Researcher: The target is large ribosomal subunit protein eL30 from Methanococcus maripaludis.

Target sequence: MRRRSSMDINRAIRVAVDTGNVVLGTKQAIKNIKHGEGQLVIIADNCAKDVREDIFYYTQLSETPVYTHQATSIELGAICGKPFPVSALLVLEPGNSAILNVNNEE

Starting minibinder: QANLSPEGLALLAEILEKKPNPKSAKVDPDDLDYELMYKIYSGLSPEVLEQIIKIMKKVAKKLGDELVIRVMLFLEKVKAQ

The two are predicted to dock like this:
Amino acid sequence: MRRRSSMDINRAIRVAVDTGNVVLGTKQAIKNIKHGEGQLVIIADNCAKDVREDIFYYTQLSETPVYTHQATSIELGAICGKPFPVSALLVLEPGNSAILNVNNEE
Amino acid sequence: QANLSPEGLALLAEILEKKPNPKSAKVDPDDLDYELMYKIYSGLSPEVLEQIIKIMKKVAKKLGDELVIRVMLFLEKVKAQ
Repeated sequence: MRRRSSMDINRAIRVAVDTGNVVLGTKQAIKNIKHGEGQLVIIADNCAKDVREDIFYYTQLSETPVYTHQATSIELGAICGKPFPVSALLVLEPGNSAILNVNNEE
Repeated sequence: QANLSPEGLALLAEILEKKPNPKSAKVDPDDLDYELMYKIYSGLSPEVLEQIIKIMKKVAKKLGDELVIRVMLFLEKVKAQ
């Protein structure tokens, strides 16, 4: 069976939203990053260039990991159970999810 | 350039209809990106927009969520254009 990379990133994101503490939206994510809060930023594939550059700038200062997910912002919103686009989200607490391991895959 | 696949629309509809999650993920009204929503939704056919709006009306009624209501009203304006 199976061995593939077995992390289902979409499910891990949804479990983090359902059982952890996640901030949705670029403005709130950046606000929290500026205050040194958060453990991981996830960016949608179609995140606007200027927004992406701002996120990288602040996450480099705060040493917060960033993961660019292969999902559009509307798809990322749907994964989070929201009917609007989410271009970036910040995981404050992963809850029962393995989402913080996304950058450690082989 | 933001593109919404038919499969993404179907997934969105399923997620919103079956298991709305009111849990503690925080969303600020100021984070609603109306310009992005216009780019995403203005390229959809009126038939697809109408289907999305019907689903959002059900979700808005069930949740009473101001942000969902704001998105629904915005999509009505996009459809009318």

Every structure and every effect on binding described here comes from computation, not from experiment.

What does L73→P/E76→M, in the binder's fourth helix, do?

Modeller: This variant is predicted to bind worse than the starting design, which remains the incumbent. Neither original residue keeps steady contact with the target, yet the variant cannot be placed reliably. Proline may disrupt the helix that presents binder V68 and V71 to target P83 and F84.

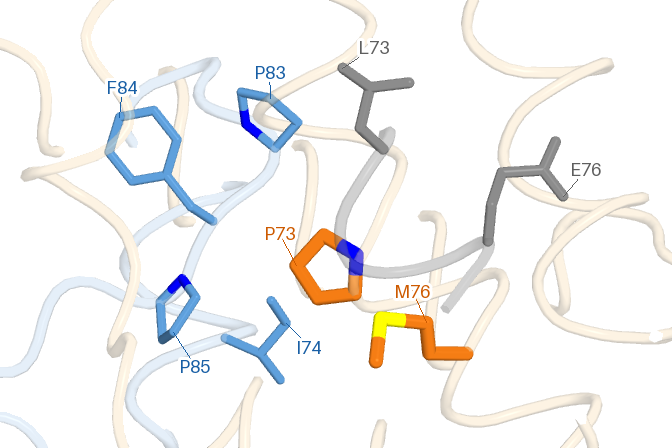
L73→P/E76→M is overlaid on the incumbent's pose near target I74 and P83 to P85, with old side chains gray, new ones orange and target residues blue. Each close-up shows one of several predicted models, with close polar atoms joined by dashes; a bond that most other predictions lack is treated as absent in the text.

Researcher: What about D30→Y/M37→Y, in a loop and the second helix?

Modeller: Predicted binding is worse. The backbone of binder D30 hydrogen-bonds to target K27, and binder M37 rests against target P85. With the tyrosines, the binding mode is uncertain; a rigid ring may not fit where flexible methionine does.

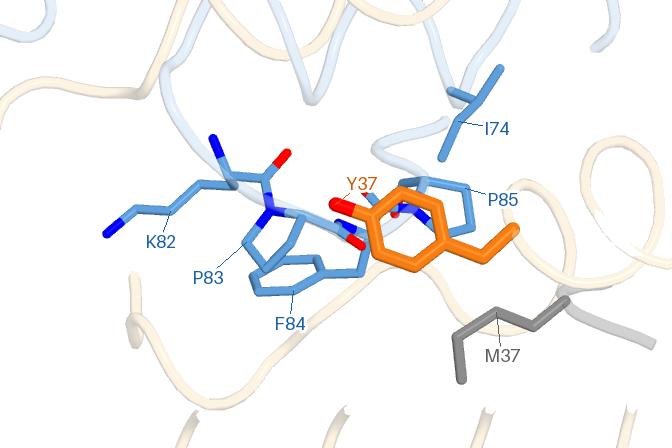
M37→Y is overlaid on the incumbent's pose beside target I74 and K82 to P85.

Researcher: And L16→V/D31→G, in the first helix and the following loop?

Modeller: It is expected to bind worse, and has no dependable pose. Binder L16 lies against target K82 and P83, which a shorter valine may not reach. Binder D31 hydrogen-bonds to the backbone of target T26, K27 and Q28, and glycine has no side chain to do that.

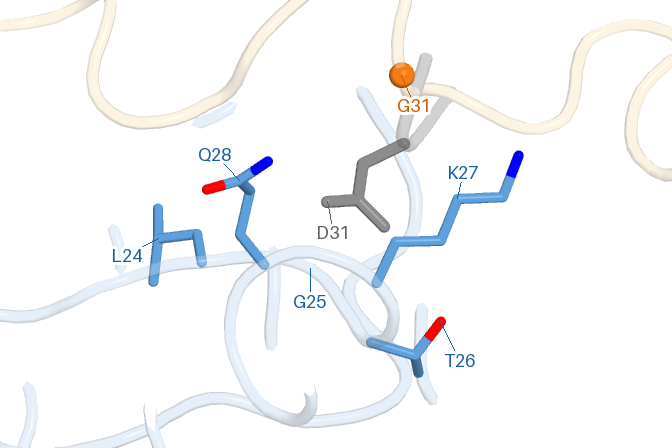
D31→G is overlaid on the incumbent's pose beside target L24 to Q28.

Researcher: How does I15→N/D30→V fare, in the same helix and loop?

Modeller: It is predicted to bind far better and becomes the incumbent. Binder I15 touches target A78; asparagine keeps that contact, adds target I79 and hydrogen-bonds through its backbone to target R14. Binder V30 gives up the bond to target K27.

The pose also shifts. Binder L11 meets target I79, binder Y41 meets target I74, and the backbone of binder K18 bonds to target R14, while binder K19 releases R14 and binder A25 and K26 leave target L24. The gain may come from this reseating, though neither mutation is tested alone.

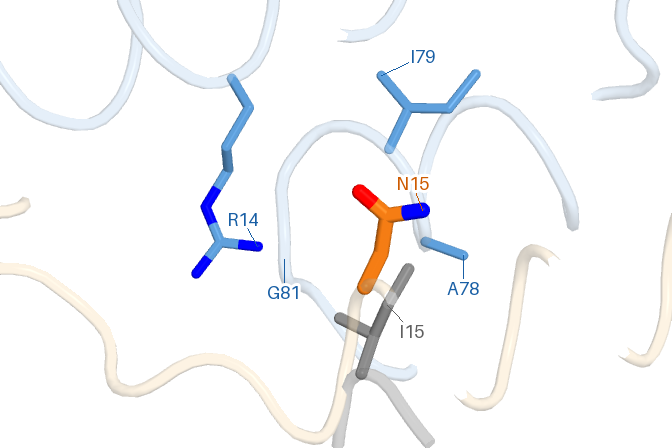
I15→N is shown with target R14, A78, I79 and G81.

Researcher: What happens with P6→A/Y41→L, in the first and second helices?

Modeller: Modelled binding is far worse. Binder P6 has no steady target contact, but binder Y41 lies against target I74 and P85 and hydrogen-bonds to the backbone of target P83. Leucine has neither ring nor hydroxyl, which may be why no clear pose emerges.

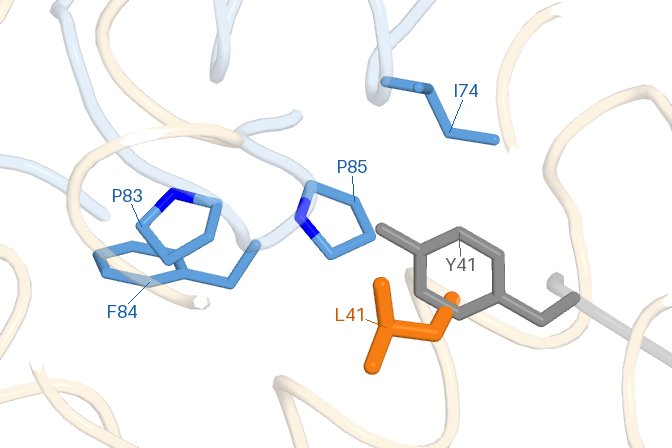
Y41→L is overlaid on the incumbent's pose near target I74 and P83 to P85.

Researcher: And L12→I/Y41→W, in those same helices?

Modeller: This too is predicted to bind far worse, with uncertain placement. Tryptophan is aromatic, but larger and unlikely to reproduce tyrosine's bond to target P83. Binder L12 touches target A78, and isoleucine's branching near the backbone could disturb that fit as well.

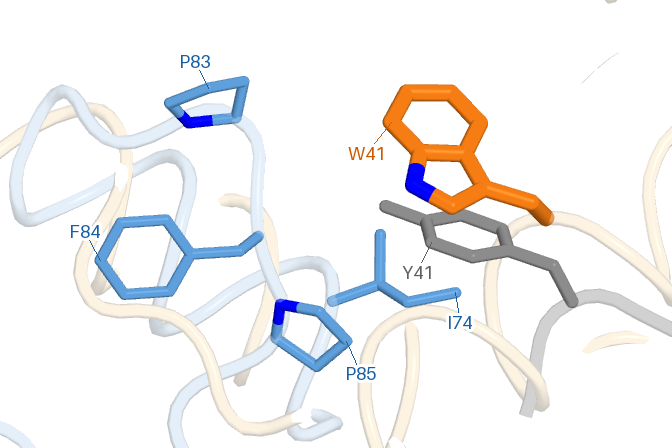
Y41→W is overlaid on the incumbent's pose near target I74 and P83 to P85.

Researcher: What does Y41→F/V71→I do, in the second and fourth helices?

Modeller: The prediction is far worse binding, again without a trustworthy pose. Phenylalanine keeps the ring but lacks the hydroxyl that bonds to target P83. Binder V71 touches that same proline, so crowding by isoleucine may contribute.

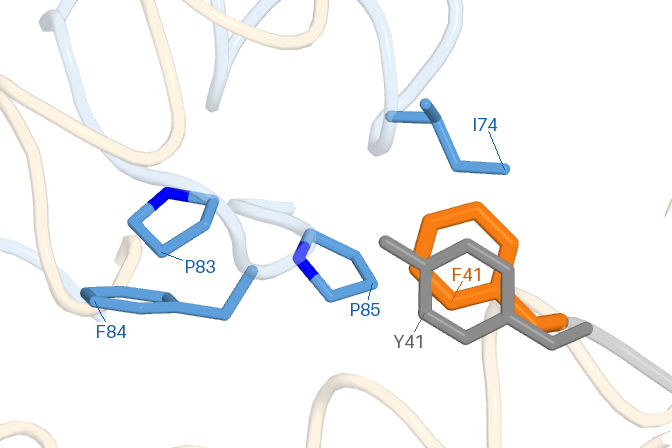
Y41→F is overlaid on the incumbent's pose near target I74 and P83 to P85.

Researcher: What about V30→D/M56→L, in the loop and the third helix?

Modeller: This variant is predicted to bind better, and both mutations carry forward. Binder position 30 returns to aspartate, with no steady target contact before or after. Binder M56 sits against target P83, which leucine only grazes. Elsewhere, binder L12 gains target I74 and E75 and binder L16 gains target A78, while binder Q1 loses its packing against target N46. Closer seating of the first helix is a plausible reason for the gain.

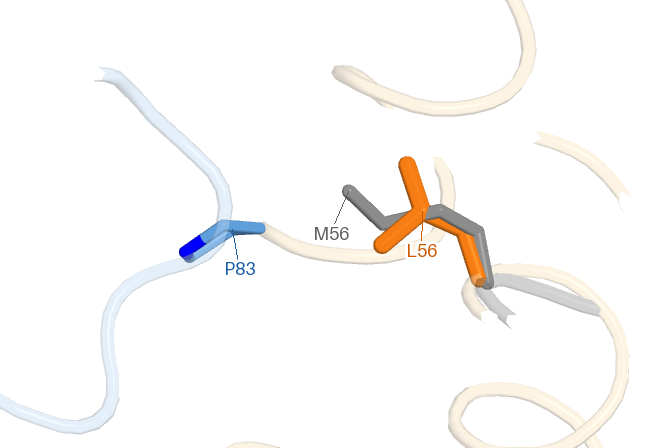
M56→L is shown with target P83.

Researcher: How does L12→M/L44→K fare, in the first helix and the loop after the second?

Modeller: It is expected to bind far worse, and its position on the target is unresolved. Both leucines touch target I74, and binder L12 also meets target E75 and A78. Lysine probably puts a charge against a nonpolar surface, and methionine may fit less snugly than leucine.

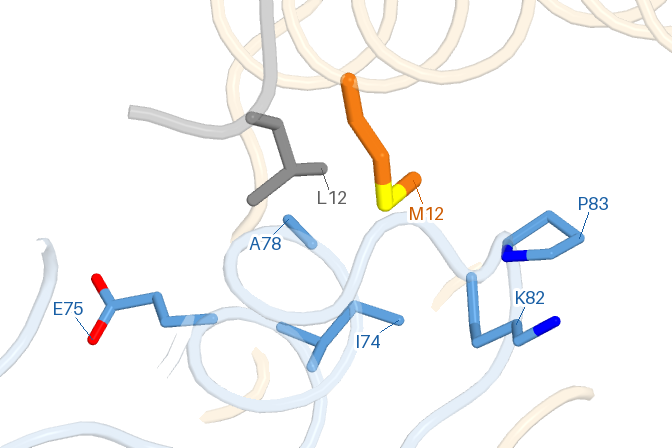
L12→M is shown with target I74, E75, A78, K82 and P83.

Researcher: And K18→D/L32→M, both between the first two helices?

Modeller: Computed binding is worse. Binder D18 keeps the backbone bond to target R14, and binder M32 still touches target F84, so the local contacts do not explain it. Farther away, binder L12 loses target I74 and E75 and binder L67 loses target F84, perhaps outweighing a new backbone bond from binder A25 to target K82.

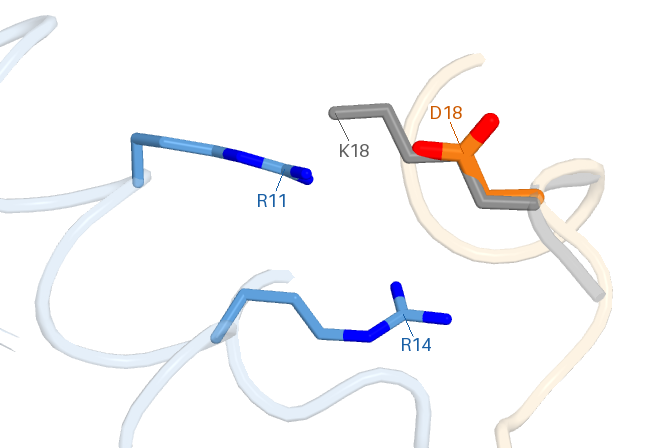
K18→D is shown with target R11 and R14.

Researcher: What happens with L11→A/K19→M, in and just after the first helix?

Modeller: It is predicted to bind far worse. Binder L11 lies against target E75 and I79, and alanine holds neither. Binder K19 only brushes target R14, whereas methionine settles on target G81. The pose shifts, bringing the binder's loop onto target V22 and L24 but costing binder L12 contacts and binder N15 its bond to R14. The loop's gains apparently cannot repay the helix's losses.

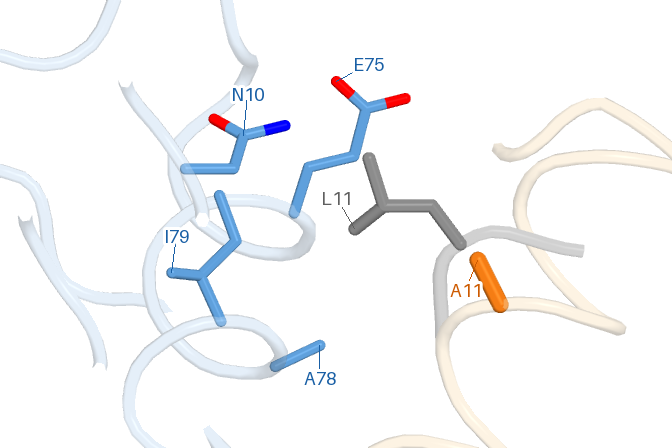
L11→A is shown with target N10, E75, A78 and I79.

Researcher: What about E7→K/L32→F, in the first helix and the following loop?

Modeller: Worse binding is predicted. Binder position 7 has no steady target contact with either charge, and binder F32 touches target F84 as leucine does. Binder S24 gains target V17, but binder L12 loses target I74 and E75, and binder L16 loses target A78. The cost again seems to fall on the first helix.

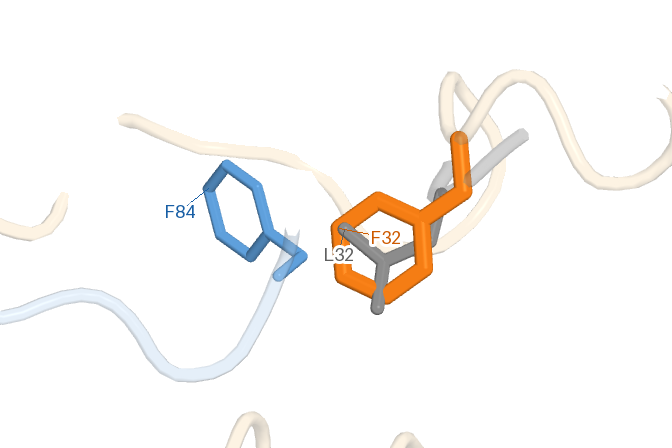
L32→F is shown with target F84.

Researcher: And N15→T/Y41→F, in the first and second helices?

Modeller: Predicted binding is far worse, with no reliable pose. Binder N15 meets target A78 and I79 and bonds to target R14. That bond uses the binder's backbone, but branched threonine might alter the local geometry. The hydroxyl of binder Y41 is also gone, so the effects cannot be separated.

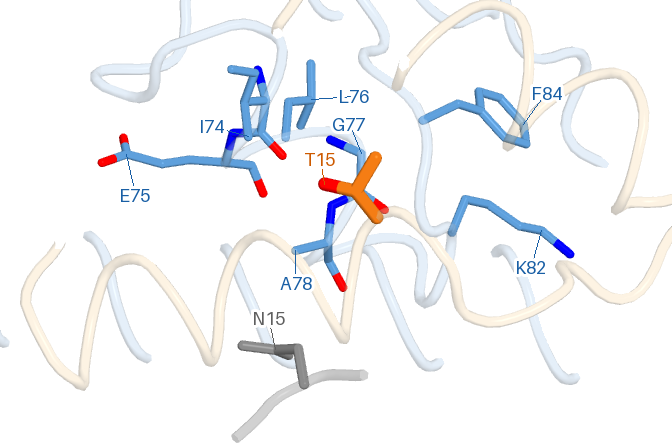
N15→T is overlaid on the incumbent's pose near target I74 to A78, K82 and F84.

Researcher: What does E7→F/Y41→M do, in those same helices?

Modeller: It is modelled as binding far worse. Binder position 7 still has no lasting contact, and methionine keeps none of tyrosine's hold on target I74, P83 and P85. In the shifted pose, binder N15, L16 and K18 lose target I79, A78 and R14 respectively, suggesting that the tyrosine helps position the whole binder.

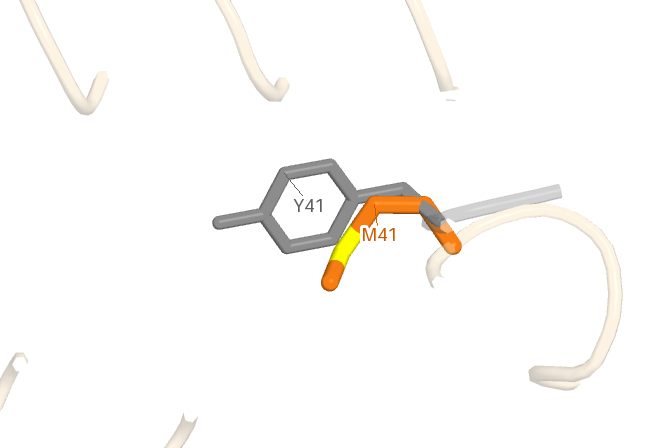
Y41→M is shown with the old binder overlaid on the new pose and no target residue close enough to draw.

Researcher: How does K18→L/Y41→I fare, in the loop and the second helix?

Modeller: Far worse binding is expected, and the placement is uncertain. Leucine could in principle keep the backbone bond from binder K18 to target R14. Isoleucine cannot replace tyrosine's bond to target P83 or its flat ring, making it the likelier cause.

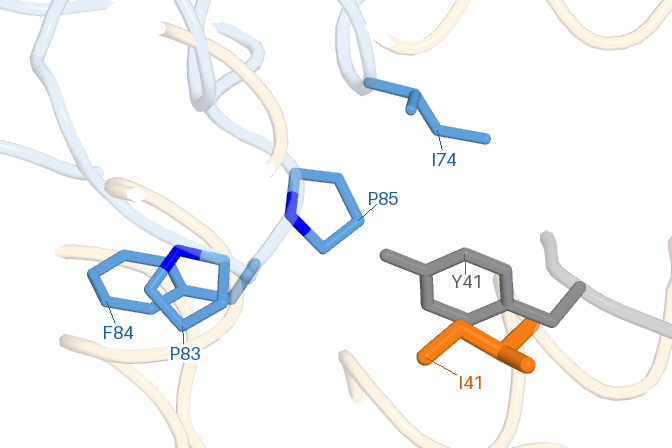
Y41→I is overlaid on the incumbent's pose near target I74 and P83 to P85.

Researcher: And L11→T/K19→H, in and just after the first helix?

Modeller: This is predicted to bind far worse. Threonine loses leucine's contacts with target E75 and I79, although histidine lies against target R14 more fully than lysine. The binder shifts its loop onto target V22 and L24, while binder L12 loses target I74 and E75 and binder N15 loses target I79. The resemblance to the alanine variant suggests that position 11 needs nonpolar bulk, though position 19 changes in both.

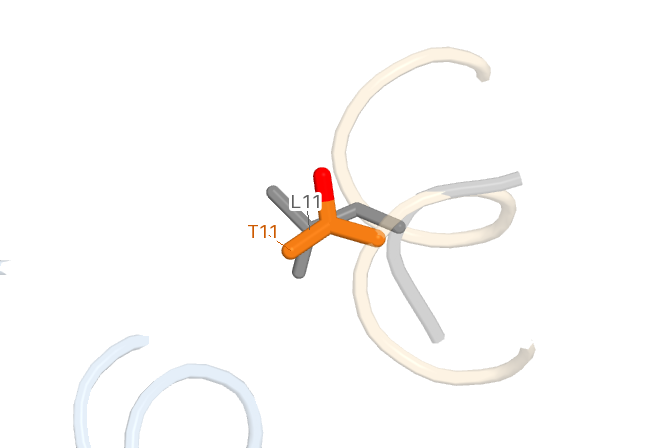
L11→T is shown with the old binder overlaid on the new pose and no target residue close enough to draw.

Researcher: What about Q1→M/K18→T, at the N-terminus and after the first helix?

Modeller: Computed binding is far worse. Binder Q1 hydrogen-bonds to target N46, and the backbone of binder K18 to target R14; neither replacement keeps steady contact. Binder L12 and L16 lose contacts too. Methionine lacks glutamine's amide, and threonine may reshape the loop enough to break even a backbone bond.

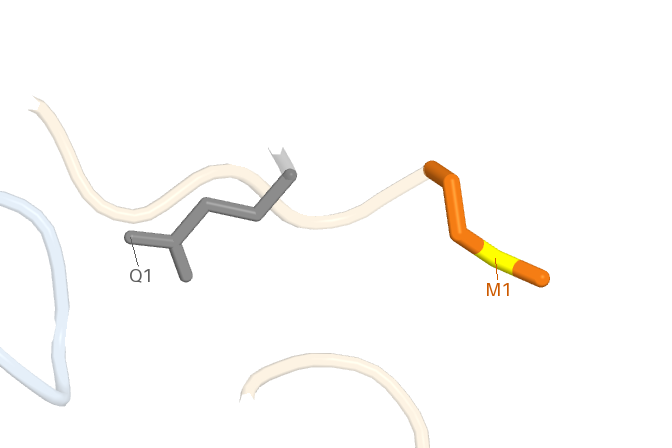
Q1→M is shown with the old binder overlaid on the new pose and no target residue close enough to draw.

Researcher: What happens with Y41→F/L44→A, in and just after the second helix?

Modeller: The variant is predicted to bind far worse. Phenylalanine loses tyrosine's hydrogen bond and only skims target I74 and P83, while alanine loses leucine's contact with I74. As the pose shifts, binder L12 moves from target I74 and E75 to P83, and binder L11 leaves target I79. New contacts with target R14 and L24 apparently do not compensate.

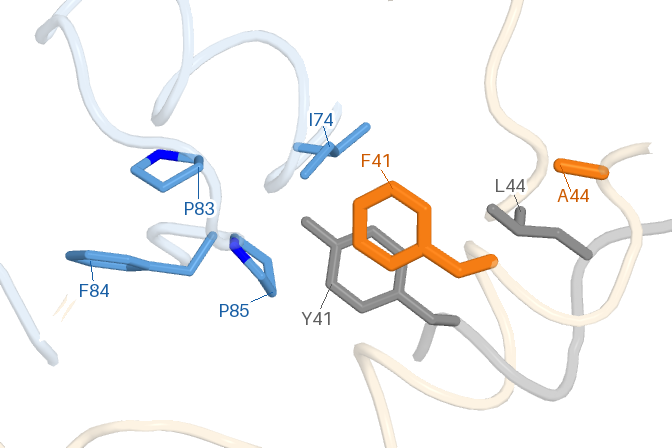
Y41→F/L44→A is shown with target I74 and P83 to P85.

Researcher: Which design comes out best overall?

Modeller: The incumbent carrying I15→N/M56→L, with binder D30 restored. It has a confidently modelled interface and is predicted to bind far better than the start.

Final sequence: QANLSPEGLALLAENLEKKPNPKSAKVDPDDLDYELMYKIYSGLSPEVLEQIIKILKKVAKKLGDELVIRVMLFLEKVKAQ

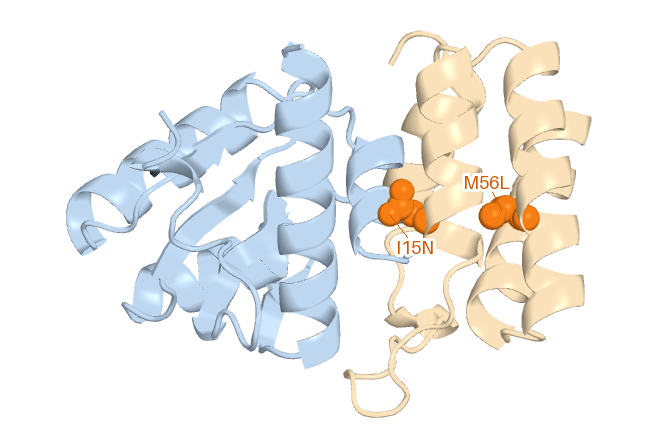
The final complex is shown with the target pale blue, the binder pale orange and the side chains changed by I15→N/M56→L as orange spheres.

Researcher: What does this target want from a binder?

Modeller: The predictions favor nonpolar cover over the target's helical I74, A78 and I79 and its loop residues P83 to P85. Binder leucines 4, 11, 12, 16 and 44 cover the helix, while binder V27, L32, M37, I40, L67, V68 and V71 meet the loop. Binder Y41 bridges the two, offering a ring for packing and a hydroxyl for the backbone of target P83. Every variant replacing it is predicted to bind far worse, although each carries a second mutation.

Around that core, the predictions favor polar contacts: the backbones of binder N15 and K18 with target R14, binder Q1 with target N46, binder N21 with target D18, and a salt bridge from binder D33 to target K27. They argue against replacing binder Y41, shrinking binder L11, putting alanine or lysine at position 44, placing proline within the fourth helix, and trading the first helix's fit for loop contacts at target V22 and L24.